Client: What is the target?

Consultant: It is bacterial small ribosomal subunit protein bS18, possibly just one domain of it. The site is a largely polar stretch of helix and loop near the start of the chain.

Client: Here is the target sequence: MSSNILTQNDIQFVDYKDVDLLRQFMNPHGRIVSRKKTGLTAKQQRGVEAAIKRARFMGLLPYIQK

And the starting antibody Fv: VH: EVQLLESGGRLVQPGGSLTLSCAASGFTFSNFAMSWLRQAPGKGLEWVSGINGGDGSTYYAASVKGRFTISRDNSKNTLYLQMNSLTADDTAVYYCAKDRLTQSRYRGLYYWGQGTLVTVSS VL: DIQMTQSPSTLSASVGDRVNITCRASQSIGDYLAWYQQKPGKAPKFLMYKTDILRTGVPSRFSGSGSGTEFTLTISSLQPDDFATYYCQHGTKNTATFGQGTKVEIK

Modelled complex:
Amino acid sequence: MSSNILTQNDIQFVDYKDVDLLRQFMNPHGRIVSRKKTGLTAKQQRGVEAAIKRARFMGLLPYIQK
Amino acid sequence: EVQLLESGGRLVQPGGSLTLSCAASGFTFSNFAMSWLRQAPGKGLEWVSGINGGDGSTYYAASVKGRFTISRDNSKNTLYLQMNSLTADDTAVYYCAKDRLTQSRYRGLYYWGQGTLVTVSS
Amino acid sequence: DIQMTQSPSTLSASVGDRVNITCRASQSIGDYLAWYQQKPGKAPKFLMYKTDILRTGVPSRFSGSGSGTEFTLTISSLQPDDFATYYCQHGTKNTATFGQGTKVEIK
Repeated sequence: MSSNILTQNDIQFVDYKDVDLLRQFMNPHGRIVSRKKTGLTAKQQRGVEAAIKRARFMGLLPYIQK
Repeated sequence: EVQLLESGGRLVQPGGSLTLSCAASGFTFSNFAMSWLRQAPGKGLEWVSGINGGDGSTYYAASVKGRFTISRDNSKNTLYLQMNSLTADDTAVYYCAKDRLTQSRYRGLYYWGQGTLVTVSS
Repeated sequence: DIQMTQSPSTLSASVGDRVNITCRASQSIGDYLAWYQQKPGKAPKFLMYKTDILRTGVPSRFSGSGSGTEFTLTISSLQPDDFATYYCQHGTKNTATFGQGTKVEIK
């Protein structure tokens, strides 16, 4: 039974516009953190990664930071 | 499932003090920002205080700043509100609420307890 | 110091009606506006975040719109479960401010 930020908020779908949630899955350099650190399932991780990439394309999140 | 249970509400004299507690379960307590809110009888909602996960930074509404202190004990999964110098304006049902984020940027209060009643009257 | 004002304060409606609730901010708040539902004797229930992002499990008849200073919560076809008081809320890391509430009653 996975216990992670998504399950602890009953979030089944991660909206790319929800940038404050997406930032929870990014390190200080703007990189997406590994599943080991987040506890996400593979499906959840893919969804979060897709949402972050889409948010970057839409200008809602920055790309990699120094 | 996420559960929040407030306790400690009672009748207090003006000028008195009271500590409220909120027992949390069903989530990794230390990872989430938490808030206290209140609602006076027949009135709307008022945010009172917040405390972040990670760094534990605290924040207060102007109406309670200097009189109330928010704190958390992550080892006990418990949120606290110490209330001093109480007046009739502090009479309300007090709610404990969980943010969906570690640091509450816009106070997204995803889960709430059932509330505990504080009455300030002589 | 941002004030949130809701209108109307009370709204009478029938099942099936389209309902609009307005929230106005005293200063621009971008799109960072949340909506809550509260029934008598119960704690508020979080409905949506960032103007129009619904919480999982909230029926699709609920929607949000607006930006800047004026925001609207819409219920496209009112159901019996929707008679309640609705609050808008704006917050920053330092503060949160609720509107005074809009009560939706049976006509």

Consultant: Numbering runs sequentially along each chain, with no antibody scheme; residues marked heavy or light are the antibody's. All structures and binding effects here are computed estimates, untested by experiment.

Client: The first step is heavy Arg105Glu in CDR-H3, where arginine forms a salt bridge with target Asp20 but sits near target Arg23. Would it disrupt binding?

Consultant: Yes, binding is predicted to suffer, and no reliable pose emerges. Facing Asp20 with another acid probably costs more than relieving the repulsion from Arg23 gains.

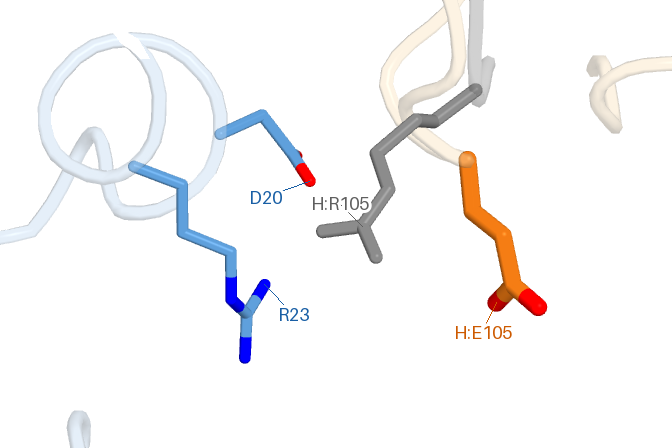
Heavy Arg105Glu on the earlier pose, with the old side chain gray, the new one orange, and target Asp20 and Arg23 blue. The close-ups each come from a single predicted structure, whose polar contacts are dashed; the text goes by what most predictions agree on, which may be fewer bonds.

Client: Heavy Tyr110 rests against target Asn9, while light Thr56 in CDR-L2 hydrogen-bonds to the target backbone at Asp10 and Gln12. How does heavy Tyr110Met with light Thr56Asp compare with the start?

Consultant: It is predicted to bind more weakly, with its placement uncertain. The new aspartate may repel target Asp10, or the lost ring may matter; the effects can't be separated.

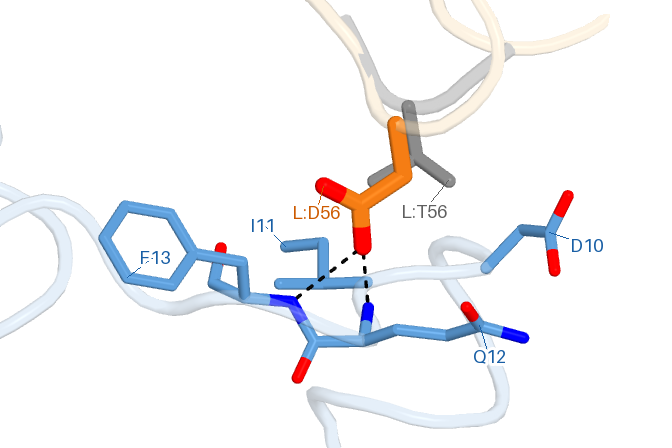
Light Thr56Asp beside target Asp10, Ile11, Gln12 and Phe13.

Client: What's the verdict on heavy Thr28Pro in CDR-H1? The threonine hydrogen-bonds to target Gln8 through backbone and side chain.

Consultant: Unfavorable: weaker predicted binding, without a dependable pose. Proline lacks an amide hydrogen and constrains the loop, so it plausibly spoils the backbone bond.

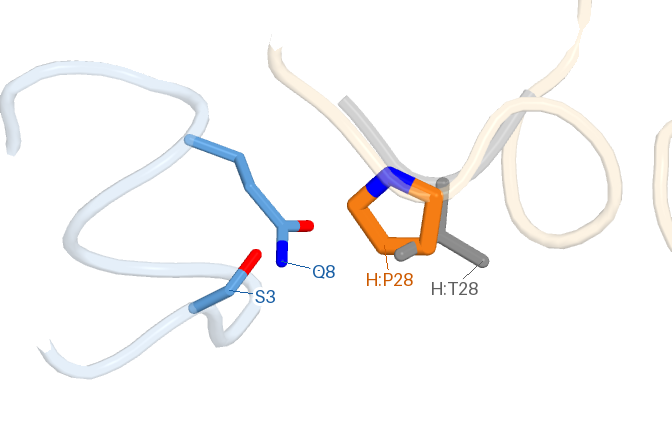
Heavy Thr28Pro with target Ser3 and Gln8.

Client: Next door, heavy Phe27 lies against target Gln8. Would heavy Phe27Gln disrupt binding?

Consultant: Yes, according to the prediction, which leaves the arrangement unresolved. The ring may both cover Gln8 and brace its own loop, jobs that suit flexible glutamine poorly.

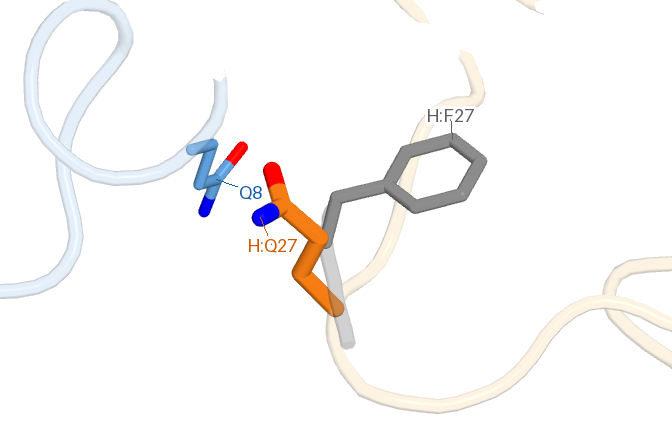
Heavy Phe27Gln on the earlier pose, beside target Gln8.

Client: How does light Tyr32His with light Thr56Ser compare with the start? Tyr32, in CDR-L1, has no lasting target contact; Thr56 holds the target backbone at Asp10 and Gln12.

Consultant: It is predicted to bind more tightly and becomes the current lead. Ser56 hydrogen-bonds to target Gln12, while His32 finds no stable partner. These contacts don't explain the gain, and neither mutation can take sole credit.

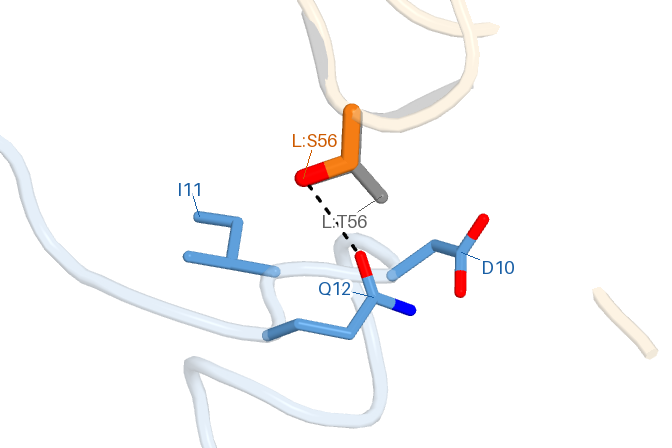
Light Thr56Ser near target Asp10, Ile11 and Gln12.

Client: Light Lys50 in CDR-L2 just grazes target Lys17, Val19 and Asp20. What's the verdict on light Lys50Asp?

Consultant: Unfavorable: computed binding weakens, and the new contacts are unclear. An added negative charge probably sits badly near target Asp18 and Asp20.

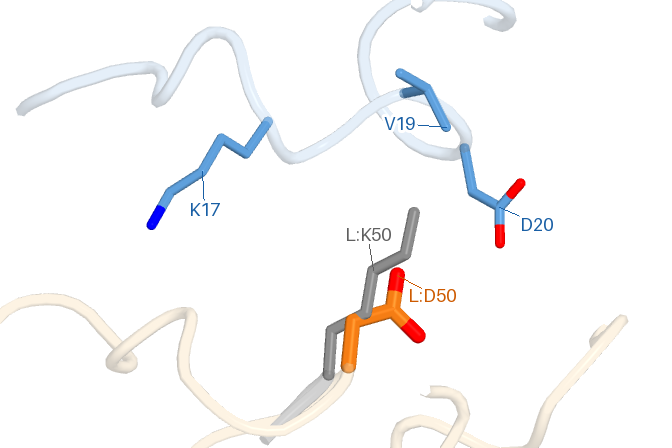
Light Lys50Asp with target Lys17, Val19 and Asp20.

Client: Would heavy Gly108Asn with light Ser56Thr disrupt binding? The glycine, in CDR-H3, has no regular target contact, and the serine bonds to target Gln12.

Consultant: Yes, weaker binding is expected, with no trustworthy pose. Glycine may allow a bend that CDR-H3 needs, though this pair doesn't isolate the cause.

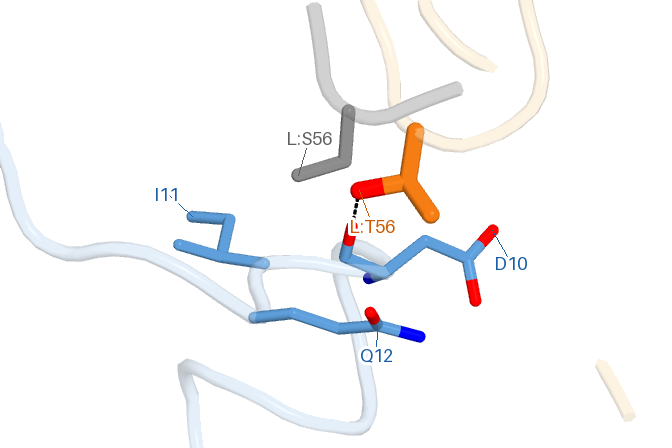
Light Ser56Thr beside target Asp10, Ile11 and Gln12.

Client: In the current lead, heavy Tyr110 only brushes target Asn9 and Ile11, and light Ser56 bonds to target Gln12. How does heavy Tyr110Gln with light Ser56Tyr compare?

Consultant: It binds more weakly in the model. Gln110 touches Asn9 and bonds to its backbone, and Tyr56 leans on Gln12, but heavy Arg105 loses its packing against target Asp20. The new contacts apparently don't repay what is lost.

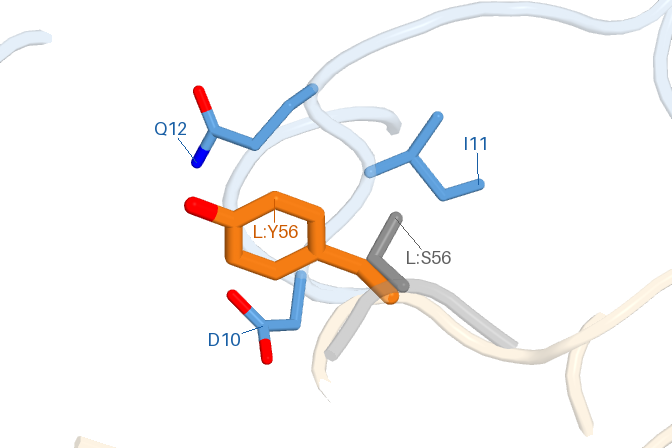
Light Ser56Tyr with target Asp10, Ile11 and Gln12.

Client: What's the verdict on heavy Tyr110Phe alone, at that same CDR-H3 position skimming target Asn9 and Ile11?

Consultant: Favorable: stronger predicted binding, so it joins the current lead. Phenylalanine settles against both residues. Dropping the hydroxyl probably lets the ring fit more snugly beside nonpolar Ile11.

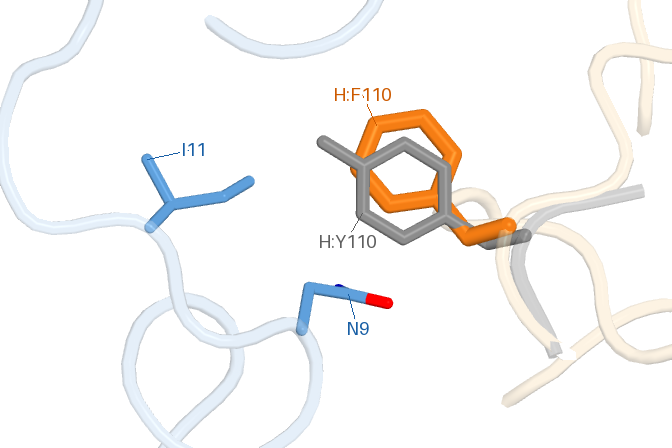
Heavy Tyr110Phe with target Asn9 and Ile11.

Client: Heavy Arg100 in CDR-H3 makes a salt bridge with target Asp18, and its backbone bonds to target Asn9. Would heavy Arg100Tyr disrupt binding?

Consultant: No, it is predicted to enhance binding and is carried forward. Tyrosine keeps the backbone bond, hydrogen-bonds to Asp18, and lies against target Asn9, Asp18 and Leu21. Elsewhere, light Arg55 gains bonds to the target backbone at Asn9 and Asp10, while heavy Lys98 releases the backbone of target Gln8 and light Ile53 leaves Asp18. Broader packing, with a polar link retained, seems to outweigh the salt bridge.

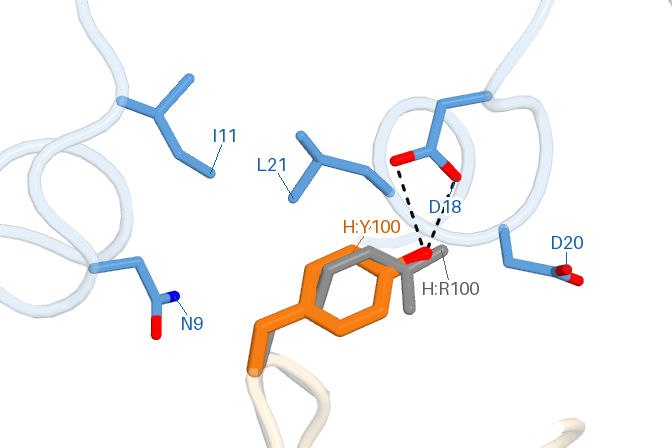
Heavy Arg100Tyr among target Asn9, Ile11, Asp18, Asp20 and Leu21.

Client: Heavy Thr28 still bonds to target Gln8 through backbone and side chain. How does heavy Thr28Met compare with the current lead?

Consultant: Predicted binding is about the same, so threonine stays. Methionine retains only the backbone bond, suggesting that the hydroxyl is dispensable and that proline's problem lies in the backbone.

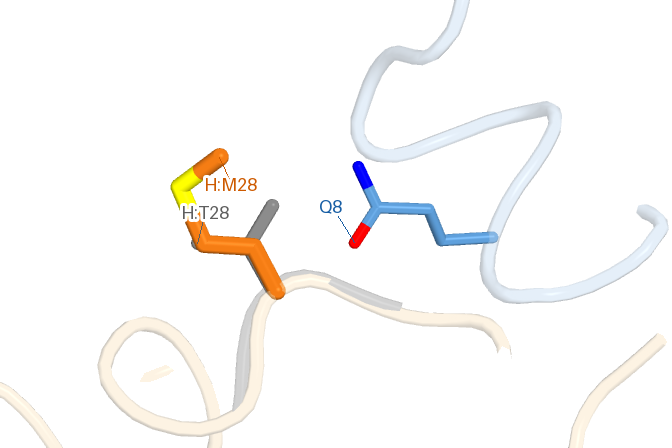
Heavy Thr28Met beside target Gln8.

Client: What's the verdict on light His32Tyr with light Ser56Asn? His32 has no consistent partner, and Ser56 now rests against target Asp10.

Consultant: Indifferent: no real predicted change, so neither is kept. Tyr32 touches and hydrogen-bonds to target Asp20; Asn56 does likewise with Asp10 and also reaches target Gln12. However, heavy Tyr111 loses its bond to the backbone of target Asn9, perhaps offsetting those gains.

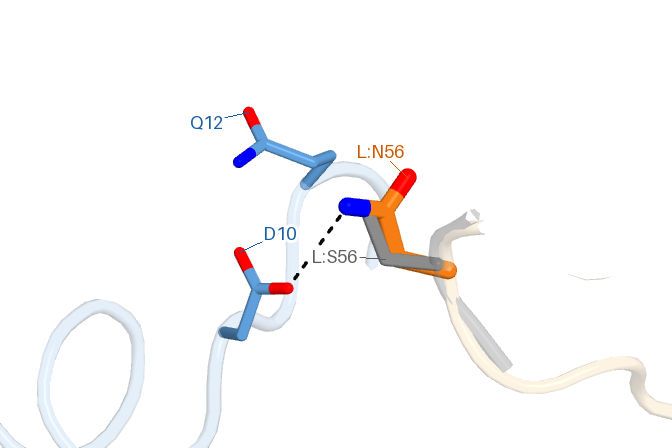
Light Ser56Asn with target Asp10 and Gln12.

Client: Would heavy Thr28Asp with light Ser56Thr disrupt binding? The existing residues contact target Gln8 and Asp10, respectively.

Consultant: No, modeled binding looks undisturbed, and the current lead stands. Asp28 preserves the bonding to Gln8 and adds packing. Thr56 bonds to Asp10's backbone and touches Asp10 and target Gln12, while light Ile53 regains target Asp18. Extra contacts evidently need not improve a design.

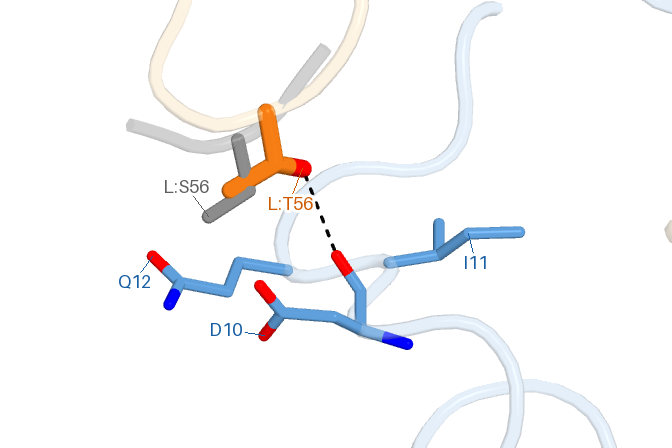
Light Ser56Thr near target Asp10, Ile11 and Gln12.

Client: Heavy Tyr100 spans target Asn9, Asp18 and Leu21. How does heavy Tyr100Asn compare with the current lead?

Consultant: It is predicted to bind far more weakly, with no convincing pose. Asparagine is probably too short to cover that surface or to reach Asp18 as tyrosine and arginine do.

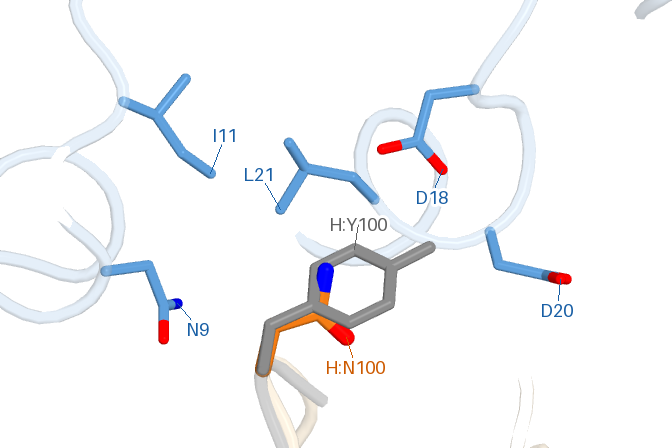
Heavy Tyr100Asn among target Asn9, Ile11, Asp18, Asp20 and Leu21.

Client: In CDR-H3, heavy Lys98 hydrogen-bonds to target Asn9, and heavy Arg105 pairs with target Asp20. What's the verdict on heavy Lys98His with heavy Arg105Phe?

Consultant: Strongly unfavorable: much weaker predicted binding, and no clear placement. Phenylalanine cannot form the salt bridge, and histidine may fall short of Asn9. Either could contribute, as could losing positive charge beside an acidic site.

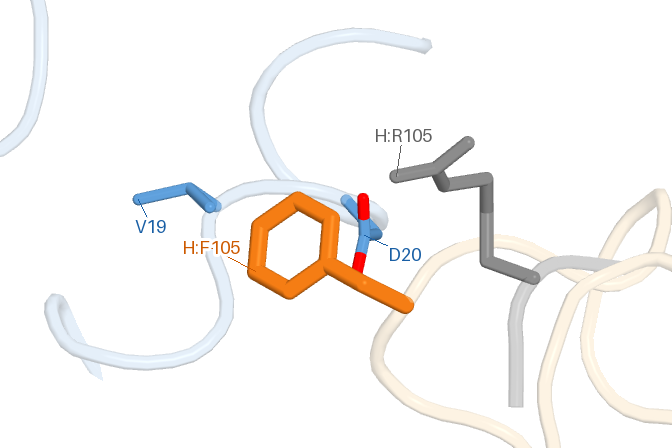
Heavy Arg105Phe on the earlier pose, with target Val19 and Asp20.

Client: Heavy Tyr111 in CDR-H3 touches target Asn9 and bonds to its backbone; light Arg55 in CDR-L2 holds the target backbone at Asn9 and Asp10. Would heavy Tyr111Asn with light Arg55Tyr disrupt binding?

Consultant: Yes, severely, by the prediction. The pose shifts, leaving Tyr55 bonded against target Asp20 and Asn111 scarcely reaching it. Heavy Tyr100 loses its packing on Asn9, and heavy Arg105 its salt bridge. The original pair likely helps hold the antibody in register, though their separate shares are unknown.

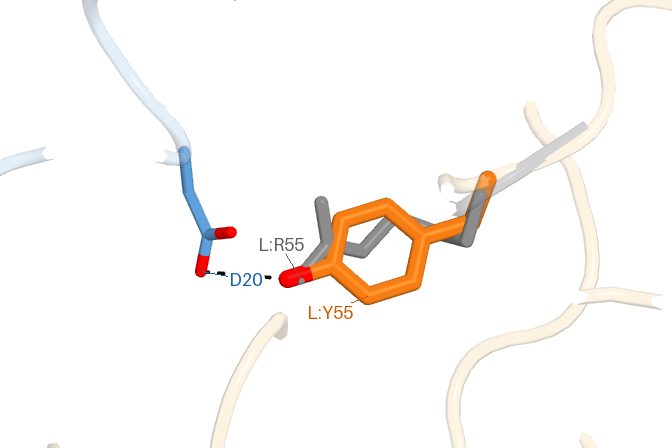
Light Arg55Tyr beside target Asp20, with the old binder laid onto the new pose.

Client: Which design comes out best overall?

Consultant: The one carrying heavy Arg100Tyr and Tyr110Phe with light Tyr32His and Thr56Ser. Its predicted binding is far better than the start's, with moderate confidence in the modeled interface.

Its sequence is: VH: EVQLLESGGRLVQPGGSLTLSCAASGFTFSNFAMSWLRQAPGKGLEWVSGINGGDGSTYYAASVKGRFTISRDNSKNTLYLQMNSLTADDTAVYYCAKDYLTQSRYRGLFYWGQGTLVTVSS VL: DIQMTQSPSTLSASVGDRVNITCRASQSIGDHLAWYQQKPGKAPKFLMYKTDILRSGVPSRFSGSGSGTEFTLTISSLQPDDFATYYCQHGTKNTATFGQGTKVEIK

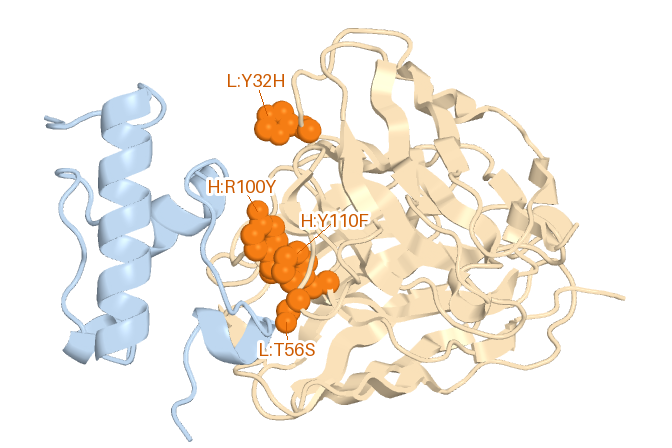
The whole final complex, with the target pale blue, the binder pale orange, and side chains differing from the start as orange spheres.

Client: What does this target want from a binder?

Consultant: The predictions favor aromatic packing around target Asn9: tyrosine at heavy 100, also reaching target Asp18 and Leu21, and phenylalanine at heavy 110, beside target Ile11. They favor keeping Asn9's hydrogen-bond partners, heavy Lys98, heavy Tyr111 and light Arg55, although that evidence comes from paired mutations. Positive residues suit heavy 105 and light 50, near target Asp20. At target Gln8, the preference is for a ring at heavy 27 and an available backbone bond at heavy 28, whose side chain can vary.

Heavy Leu101 and Thr102 at target Gln24, and light Asp52's salt bridge to target Lys17, also form part of the interface, but no step probes them. Light 56 appears to tolerate small, neutral polar residues. The predictions argue against acids at heavy 105 or light 50, proline at heavy 28, trading the rings at heavy 27 or 100 for polar amides, and dismantling the network around target Asn9.